A tyrosine on one strand of the target, a DUF4258 domain-containing protein from Thermoproteota, gathers side chains from two helices of a 70-residue minibinder. All structures here are computed, and each change in binding is a model's assessment of the predicted interface, not a measurement.

The target, which may be one domain of the full protein: MSVEKCISKPGAVTVSLVEGYIQVNNNTPCHLHVKALEVEHTITTLVYEPGSIEPTKSAKRHIRERINVDAVIPPGDRLRIYFGPHENVDRVVVIVGDEYGREYRIVTPIVRFEEEEKGKE

The starting binder: NKEIDIFKKVIVDRYLKLILKGFKENDEGLTLYILEQFKKDFKRFNDPAFEEAFNEAVEIYYIYRRKRRN

Computed backbone of the complex, before any changes:
Amino acid sequence: MSVEKCISKPGAVTVSLVEGYIQVNNNTPCHLHVKALEVEHTITTLVYEPGSIEPTKSAKRHIRERINVDAVIPPGDRLRIYFGPHENVDRVVVIVGDEYGREYRIVTPIVRFEEEEKGKE
Amino acid sequence: NKEIDIFKKVIVDRYLKLILKGFKENDEGLTLYILEQFKKDFKRFNDPAFEEAFNEAVEIYYIYRRKRRN
Repeated sequence: MSVEKCISKPGAVTVSLVEGYIQVNNNTPCHLHVKALEVEHTITTLVYEPGSIEPTKSAKRHIRERINVDAVIPPGDRLRIYFGPHENVDRVVVIVGDEYGREYRIVTPIVRFEEEEKGKE
Repeated sequence: NKEIDIFKKVIVDRYLKLILKGFKENDEGLTLYILEQFKKDFKRFNDPAFEEAFNEAVEIYYIYRRKRRN
């Protein structure tokens, strides 16, 4: 089965945020080669004037990262990637590759699954 | 079902990229934010290999900071 066919259904690949981890779930019957994640997130940083050791203010930074993963997720399995504080994660795009080097971009809503640990909201 | 955990390689590469992005964009606030997060992570996980990677990141920061201040 081709990668395109494996990922064509809604919910084929899902993303959840769990205690500082981004979890990528392979809900397909296929082995999926996840090459990378593109993550859009927001952090608040201090702003320094040139040559100053004191910050002048704080500012929000909207950051887009490509996180190279290069892992194969077997059918029904998941990939865990530690990301850190993720309350500000806006979007995750899963980049899946095929045997010909082509990349497929999977944009999926971020889902907060029930966790088996203390601290669920 | 099983989980694939690629924690150390991915997180170290990510932090180094962001630290260097801060230097390239002259954004010391970003660099320091990422270093602080990296520090919290090695303390949280208490892993010697992760601590070694953090010390390397600090050395990279030191080198870049000296170049910027010369």

That tyrosine is Tyr82, and the binder meets it with Phe7, Ile11, Asp41, Arg44 and Phe45. Each candidate below carries mutations in the binder and is compared with its parent, the best design up to that point.

## Candidate 1: positions 3 and 7

Introduced into the starting design, p.Glu3Asp and p.Phe7Met produce no net change in predicted binding. In the first helix, Glu3 forms salt bridges with the target's Arg78 and Arg80, while the shorter aspartate makes no lasting contact. Met7 keeps phenylalanine's packing against the target's Tyr82 and also reaches Tyr21. Either the salt bridges matter little or the methionine compensates. The parent stays.

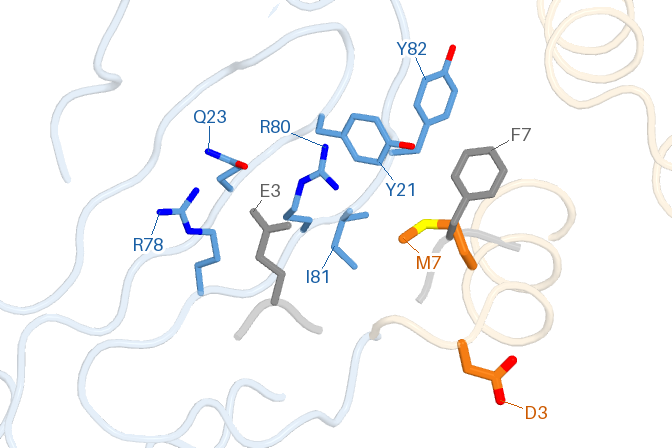
The sites of p.Phe7Met and p.Glu3Asp near the target's Tyr21, Arg78, Arg80 and Tyr82, with old side chains gray, new ones orange and target residues blue. Each close-up shows one of several predicted models, with close polar atoms joined by dashes; the text goes by what most predictions agree on, which may be fewer bonds.

## Candidate 2: positions 2, 3 and 6

What p.Lys2Tyr, p.Glu3Asp and p.Ile6Leu do to modelled binding is leave it about as it is. Tyr2 trades a backbone hydrogen bond with the target's Asp77 for a bond to the Arg78 backbone and packing on Leu79. Leu6 only grazes the target's Val69 and Leu79, where isoleucine packs, and Asp3 again loses the salt bridges. This tip of the helix seems forgiving, and the parent is kept.

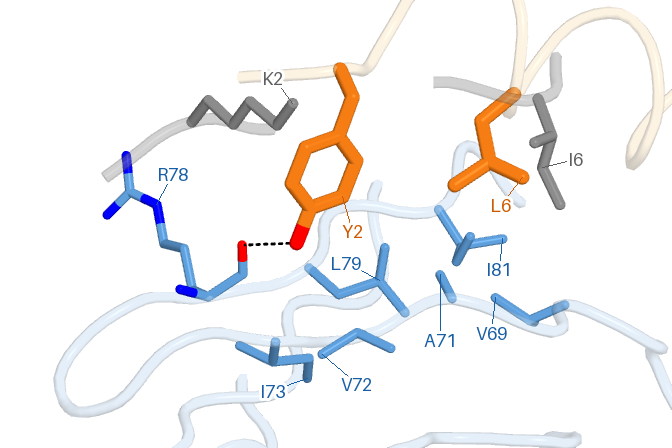
The mutations p.Lys2Tyr and p.Ile6Leu near the target's Val69, Arg78 and Leu79, with the old binder laid onto the new pose.

## Candidate 3: positions 7 and 32

Calculations indicate that p.Phe7Val with p.Leu32Lys is neutral toward complex formation. The small valine still rests on the target's Tyr82, and Lys32, in the second helix, lies against Tyr48 as leucine does, presumably using its hydrocarbon stem. An aromatic ring at position 7 appears unnecessary. Neither mutation is adopted.

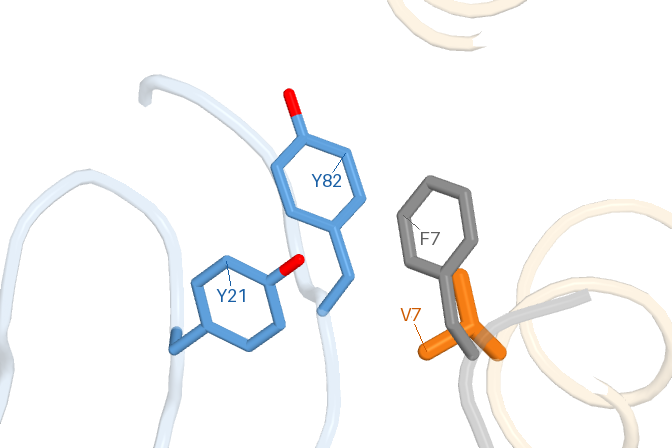
The mutation p.Phe7Val beside the target's Tyr21 and Tyr82.

## Candidate 4: positions 7 and 11

Carrying p.Phe7Asn and p.Ile11Leu, the binder is improved in predicted binding relative to the parent. Asn7 replaces packing on the target's Tyr82 with hydrogen bonds to the backbone of Arg80 and Tyr82, and it rests against Ile81. Leu11 packs on Tyr82 much as isoleucine does.

An asparagine amide can both donate and accept hydrogen bonds, which suits the exposed backbone of a strand. That is the likeliest source of the gain, though the two mutations are not tested apart. Both go into the new parent.

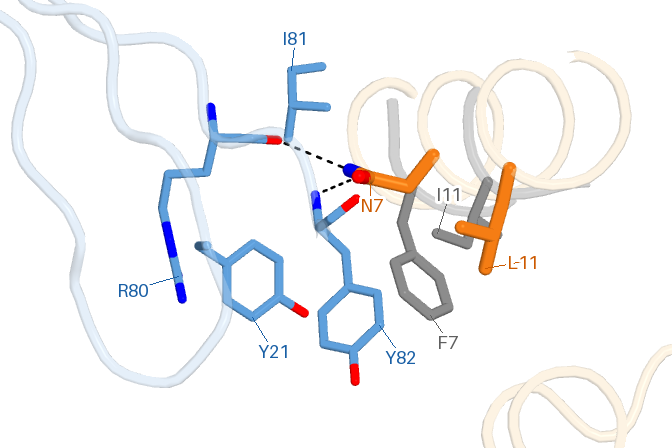
The mutations p.Phe7Asn and p.Ile11Leu along the target's Arg80, Ile81 and Tyr82.

## Candidate 5: positions 6, 27 and 33

Added to this parent, p.Ile6Val, p.Asp27Asn and p.Tyr33Gln produce a loss in computed binding. Neutralizing Asp27, in a binder loop, removes its salt bridge with the target's Arg61. Tyr33 in the second helix covers the target's Ile43 and Thr45, but glutamine reaches only Thr45. Position 6 makes glancing contact either way. The missing charge, the missing ring or both could be responsible, and the parent stands.

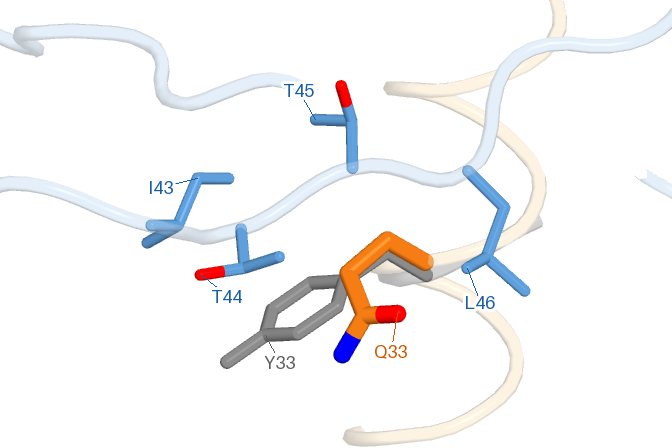
The mutation p.Tyr33Gln over the target's Ile43 and Thr45.

## Candidate 6: positions 11 and 14

The predicted effect of p.Leu11Ile and p.Arg14Phe is to weaken binding sharply. Arg14, in the first helix, lies on the target's Ile67 and Phe83 and forms a salt bridge with Glu65. Phenylalanine keeps that packing and adds His41, but cannot pair with a charge. Even a new bridge from the binder's Lys17 to Glu65 does not rescue it. Since Ile11 restores the starting residue and still packs on the target's Tyr82, suspicion falls mainly on losing arginine. Both mutations are dropped.

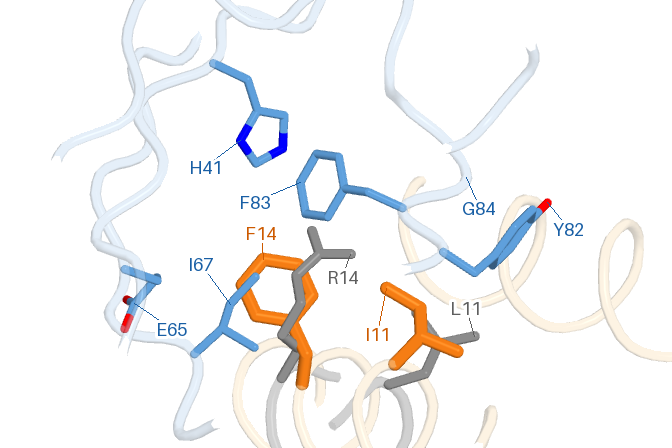
The mutations p.Arg14Phe and p.Leu11Ile among the target's Glu65, Ile67, Tyr82 and Phe83.

## Candidate 7: positions 6, 41 and 69

In the calculations, p.Ile6Leu, p.Asp41Glu and p.Arg69Tyr together are neutral toward complex formation. Leu6 settles against the target's Val69 and Ile81, and the longer Glu41 against Tyr82, both firmer contacts than the parent's. At the end of the binder's third helix, Tyr69 loses arginine's faint touch on the target's Ser52 and Ile53. The extra packing brings no evident net benefit, so the parent remains.

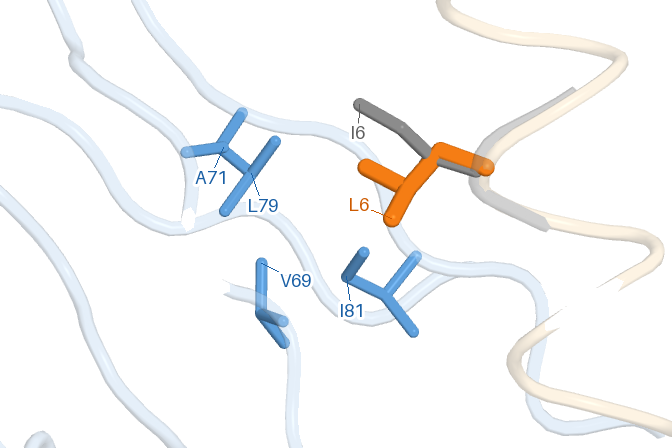
The mutation p.Ile6Leu near the target's Val69, Ala71, Leu79 and Ile81.

## Candidate 8: position 10

With p.Val10Ile, the binder is essentially unchanged in predicted binding. Valine in the first helix packs on the target's Ile67, whereas isoleucine, one carbon larger, packs on Val69 and Ile81. One hydrophobic contact seems about as good as another here. The parent keeps valine.

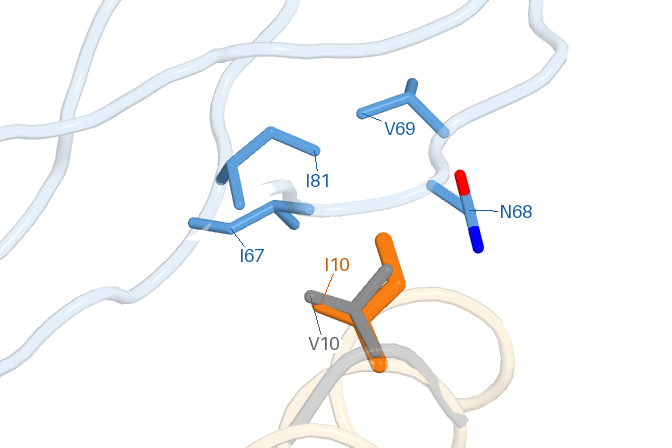
The mutation p.Val10Ile among the target's Ile67, Val69 and Ile81.

## Candidate 9: positions 14, 18 and 30

Introduced together, p.Arg14Ile, p.Leu18Val and p.Leu30Asn produce a large loss in predicted binding. The model cannot place this binder reliably, so its contacts are unknown. In the parent, Arg14 pairs with the target's Glu65, Leu18 packs against that same glutamate, and Leu30 brushes Ile43, Thr45 and Ile63. Shortening both side chains around Glu65 and removing the charge plausibly undoes this part of the interface. The parent is retained.

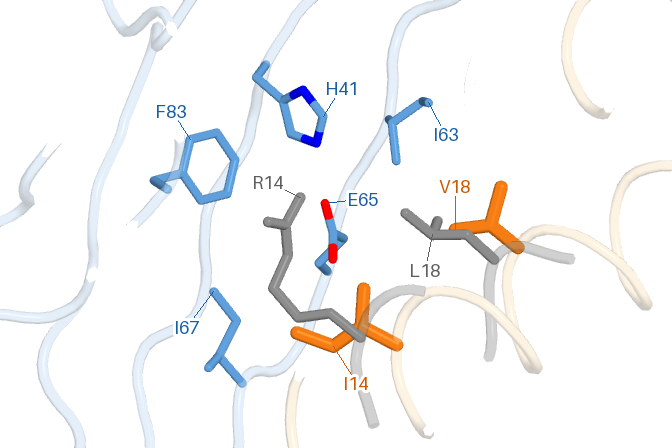
The mutations p.Arg14Ile and p.Leu18Val near the target's Ile63, Glu65, Ile67 and Phe83, with the candidate laid onto the parent's pose.

## Candidate 10: positions 7, 14 and 28

What p.Asn7Trp, p.Arg14His and p.Glu28Met do to computed binding is weaken it greatly. Again no trustworthy pose emerges. Tryptophan is bulky and lacks the amide that bonds to the target's backbone, while histidine is shorter than arginine and mostly uncharged, a poor partner for the target's Glu65. The parent's Glu28 only skims the target's Tyr48, making the other two mutations likelier culprits. None is kept.

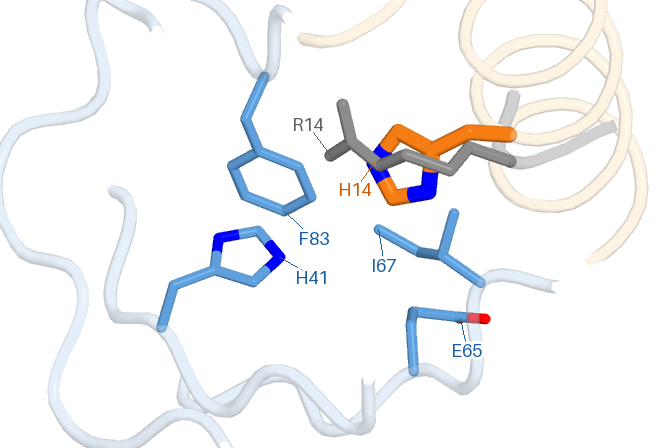
The mutation p.Arg14His with the target's His41, Glu65, Ile67 and Phe83.

## Candidate 11: position 50

Calculations indicate that p.Phe50Leu favors complex formation. Neither side chain at this third-helix position makes sustained contact with the target, although the binder's distant Glu3 gains a hydrogen bond to the backbone of the target's Arg80. The smaller leucine may alter how the helices sit together, but the contacts do not really explain the gain. This candidate becomes the parent.

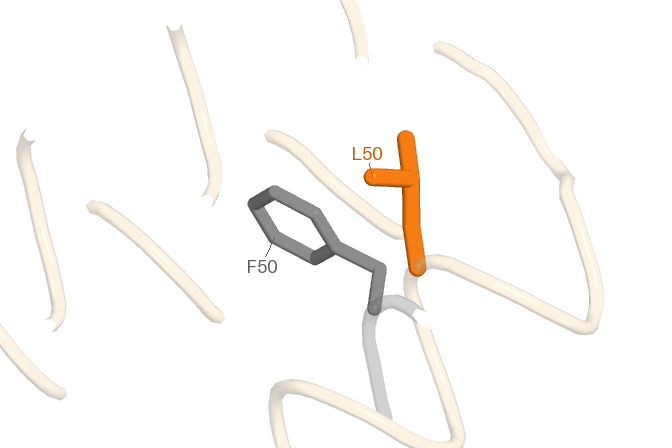
The mutation p.Phe50Leu, with no target residue close enough to be drawn.

## Candidate 12: positions 7, 29 and 41

Carrying p.Asn7Ile, p.Gly29Gln and p.Asp41Thr, the binder is impaired in modelled binding. Ile7 gives up the hydrogen bonds to the backbone of the target's Arg80 and Tyr82, and merely brushes Tyr21 and Tyr82. Thr41 still packs on Tyr82 but loses aspartate's hydrogen bond to it. Gln29, like glycine, makes only light contact near the target's Thr45. The lost polar contacts are the probable cause, and the parent holds.

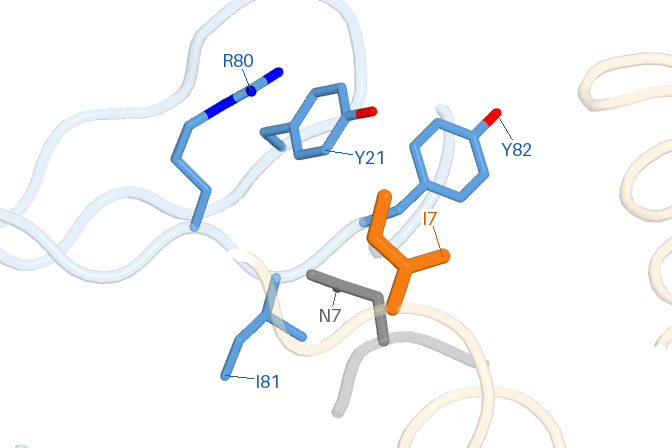
The mutation p.Asn7Ile beside the target's Tyr21, Arg80, Ile81 and Tyr82.

## Candidate 13: positions 9, 33 and 34

Placed in the parent, p.Lys9Arg, p.Tyr33Phe and p.Ile34His produce a gain in predicted binding. Lys9 has no stable partner, but arginine reaches from the first helix to hydrogen bond with the backbone of the target's Val69 and Asp70. Phe33 preserves the ring's packing on the target's Ile43 and Thr45, and His34 just reaches Ile43. Elsewhere, the binder's Asp13 gains a hydrogen bond to the target's Asn68, while its Asp41 loses the one to Tyr82.

Arginine's broad guanidinium group suits backbone carbonyls, making it a plausible contributor, though it is not tested alone. All three mutations are carried forward.

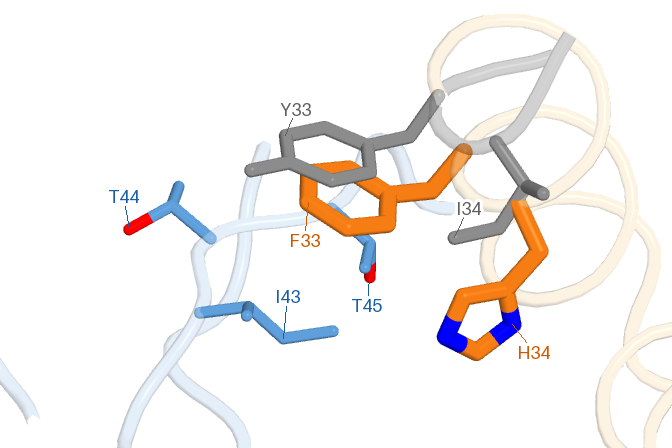
The mutations p.Tyr33Phe and p.Ile34His near the target's Ile43, Thr44 and Thr45.

## Candidate 14: position 24

The expected effect of p.Lys24Ala is to leave binding as it is. At this far end of the first helix, neither lysine nor alanine engages the target. The bond between the binder's Asp13 and the target's Asn68 disappears without evident cost, suggesting that it is dispensable. The parent is unchanged.

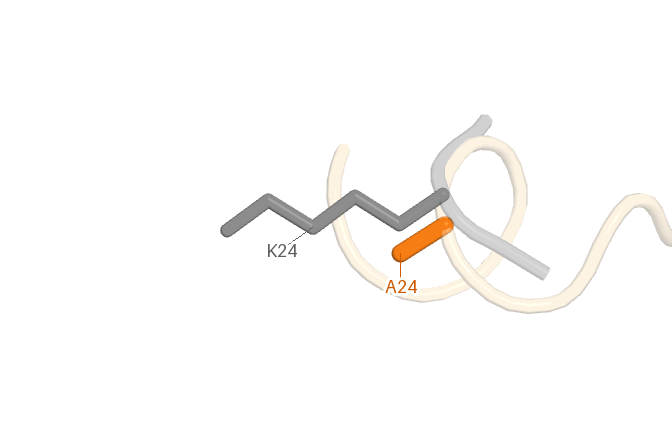
The mutation p.Lys24Ala, with no target residue near enough to show.

## Candidate 15: positions 7, 10 and 69

The model indicates that p.Asn7Leu, p.Val10Leu and p.Arg69Thr strongly disfavor complex formation. Leu7 packs on the target's Ile81 but cannot replace asparagine's bonds to the backbone, and Leu10 only grazes the Ile81 that valine packs against. Thr69 loses arginine's hydrogen bond to the target's Ser52 backbone and its packing on Ile53. The binder's Glu3 and Arg9 also lose backbone bonds, to the target's Arg80 and Val69. New contacts with Tyr82 apparently cannot offset so much lost anchoring, and the parent stays.

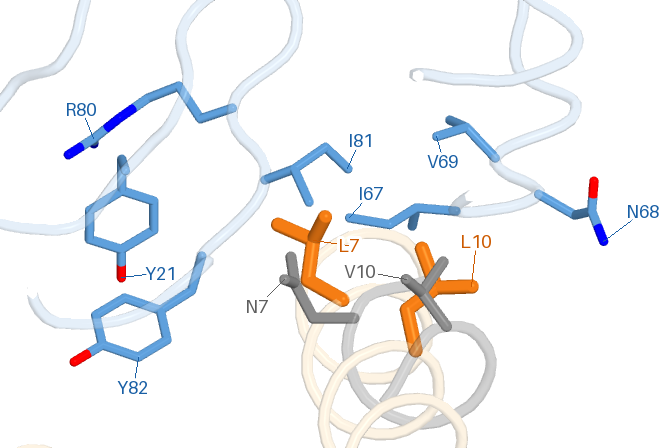
The mutations p.Asn7Leu and p.Val10Leu near the target's Val69, Arg80, Ile81 and Tyr82.

## Candidate 16: position 29

Bearing p.Gly29Asp, the binder is about level with the parent in computed binding. Aspartate at the start of the second helix only skims the target's Thr45 and Leu46, as glycine does. The binder's Glu28 and Arg69 lose their packing on the target's Tyr48 and Ile53, which suggests these contacts contribute little. The mutation is not adopted.

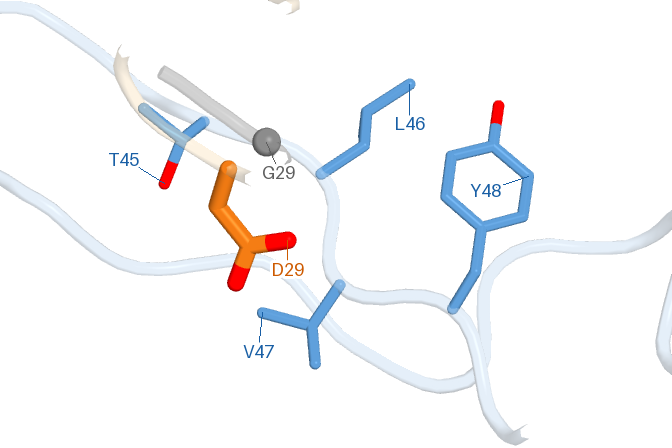
The mutation p.Gly29Asp beside the target's Thr45, Leu46, Val47 and Tyr48.

## What this target wants

The best design is candidate 13, which carries p.Phe7Asn, p.Lys9Arg, p.Ile11Leu, p.Tyr33Phe, p.Ile34His and p.Phe50Leu. It is predicted to bind far better than the starting design, with a confidently modelled interface.

Its sequence: NKEIDINKRVLVDRYLKLILKGFKENDEGLTLFHLEQFKKDFKRFNDPALEEAFNEAVEIYYIYRRKRRN

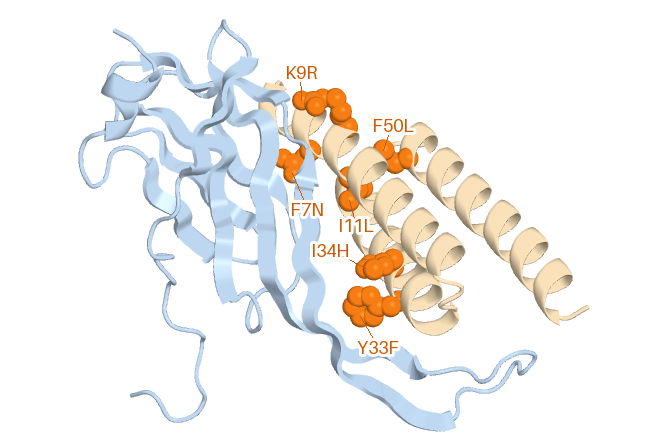
The whole final complex, with the target pale blue, the binder pale orange and side chains that differ from the start as orange spheres.

The predictions favor a first helix whose polar side chains grip the target's backbone: asparagine at position 7 for Arg80 and Tyr82, and arginine at 9 for Val69 and Asp70. They also favor arginine at 14, lying across the target's Ile67 and Phe83 while pairing with Glu65. Every candidate that replaces it fares far worse, though each has other mutations too.

Beyond that core, the modelled interface suits valine or isoleucine at binder position 10, an acid at 27 for the target's Arg61, and an aromatic ring at 33 over Ile43 and Thr45. Leucine at 50 is favored without touching the target, while positions 2, 3, 24 and 32 appear tolerant. Above all, the predictions argue against trading Asn7 or Arg14 for hydrophobic side chains, even ones that pack against the target.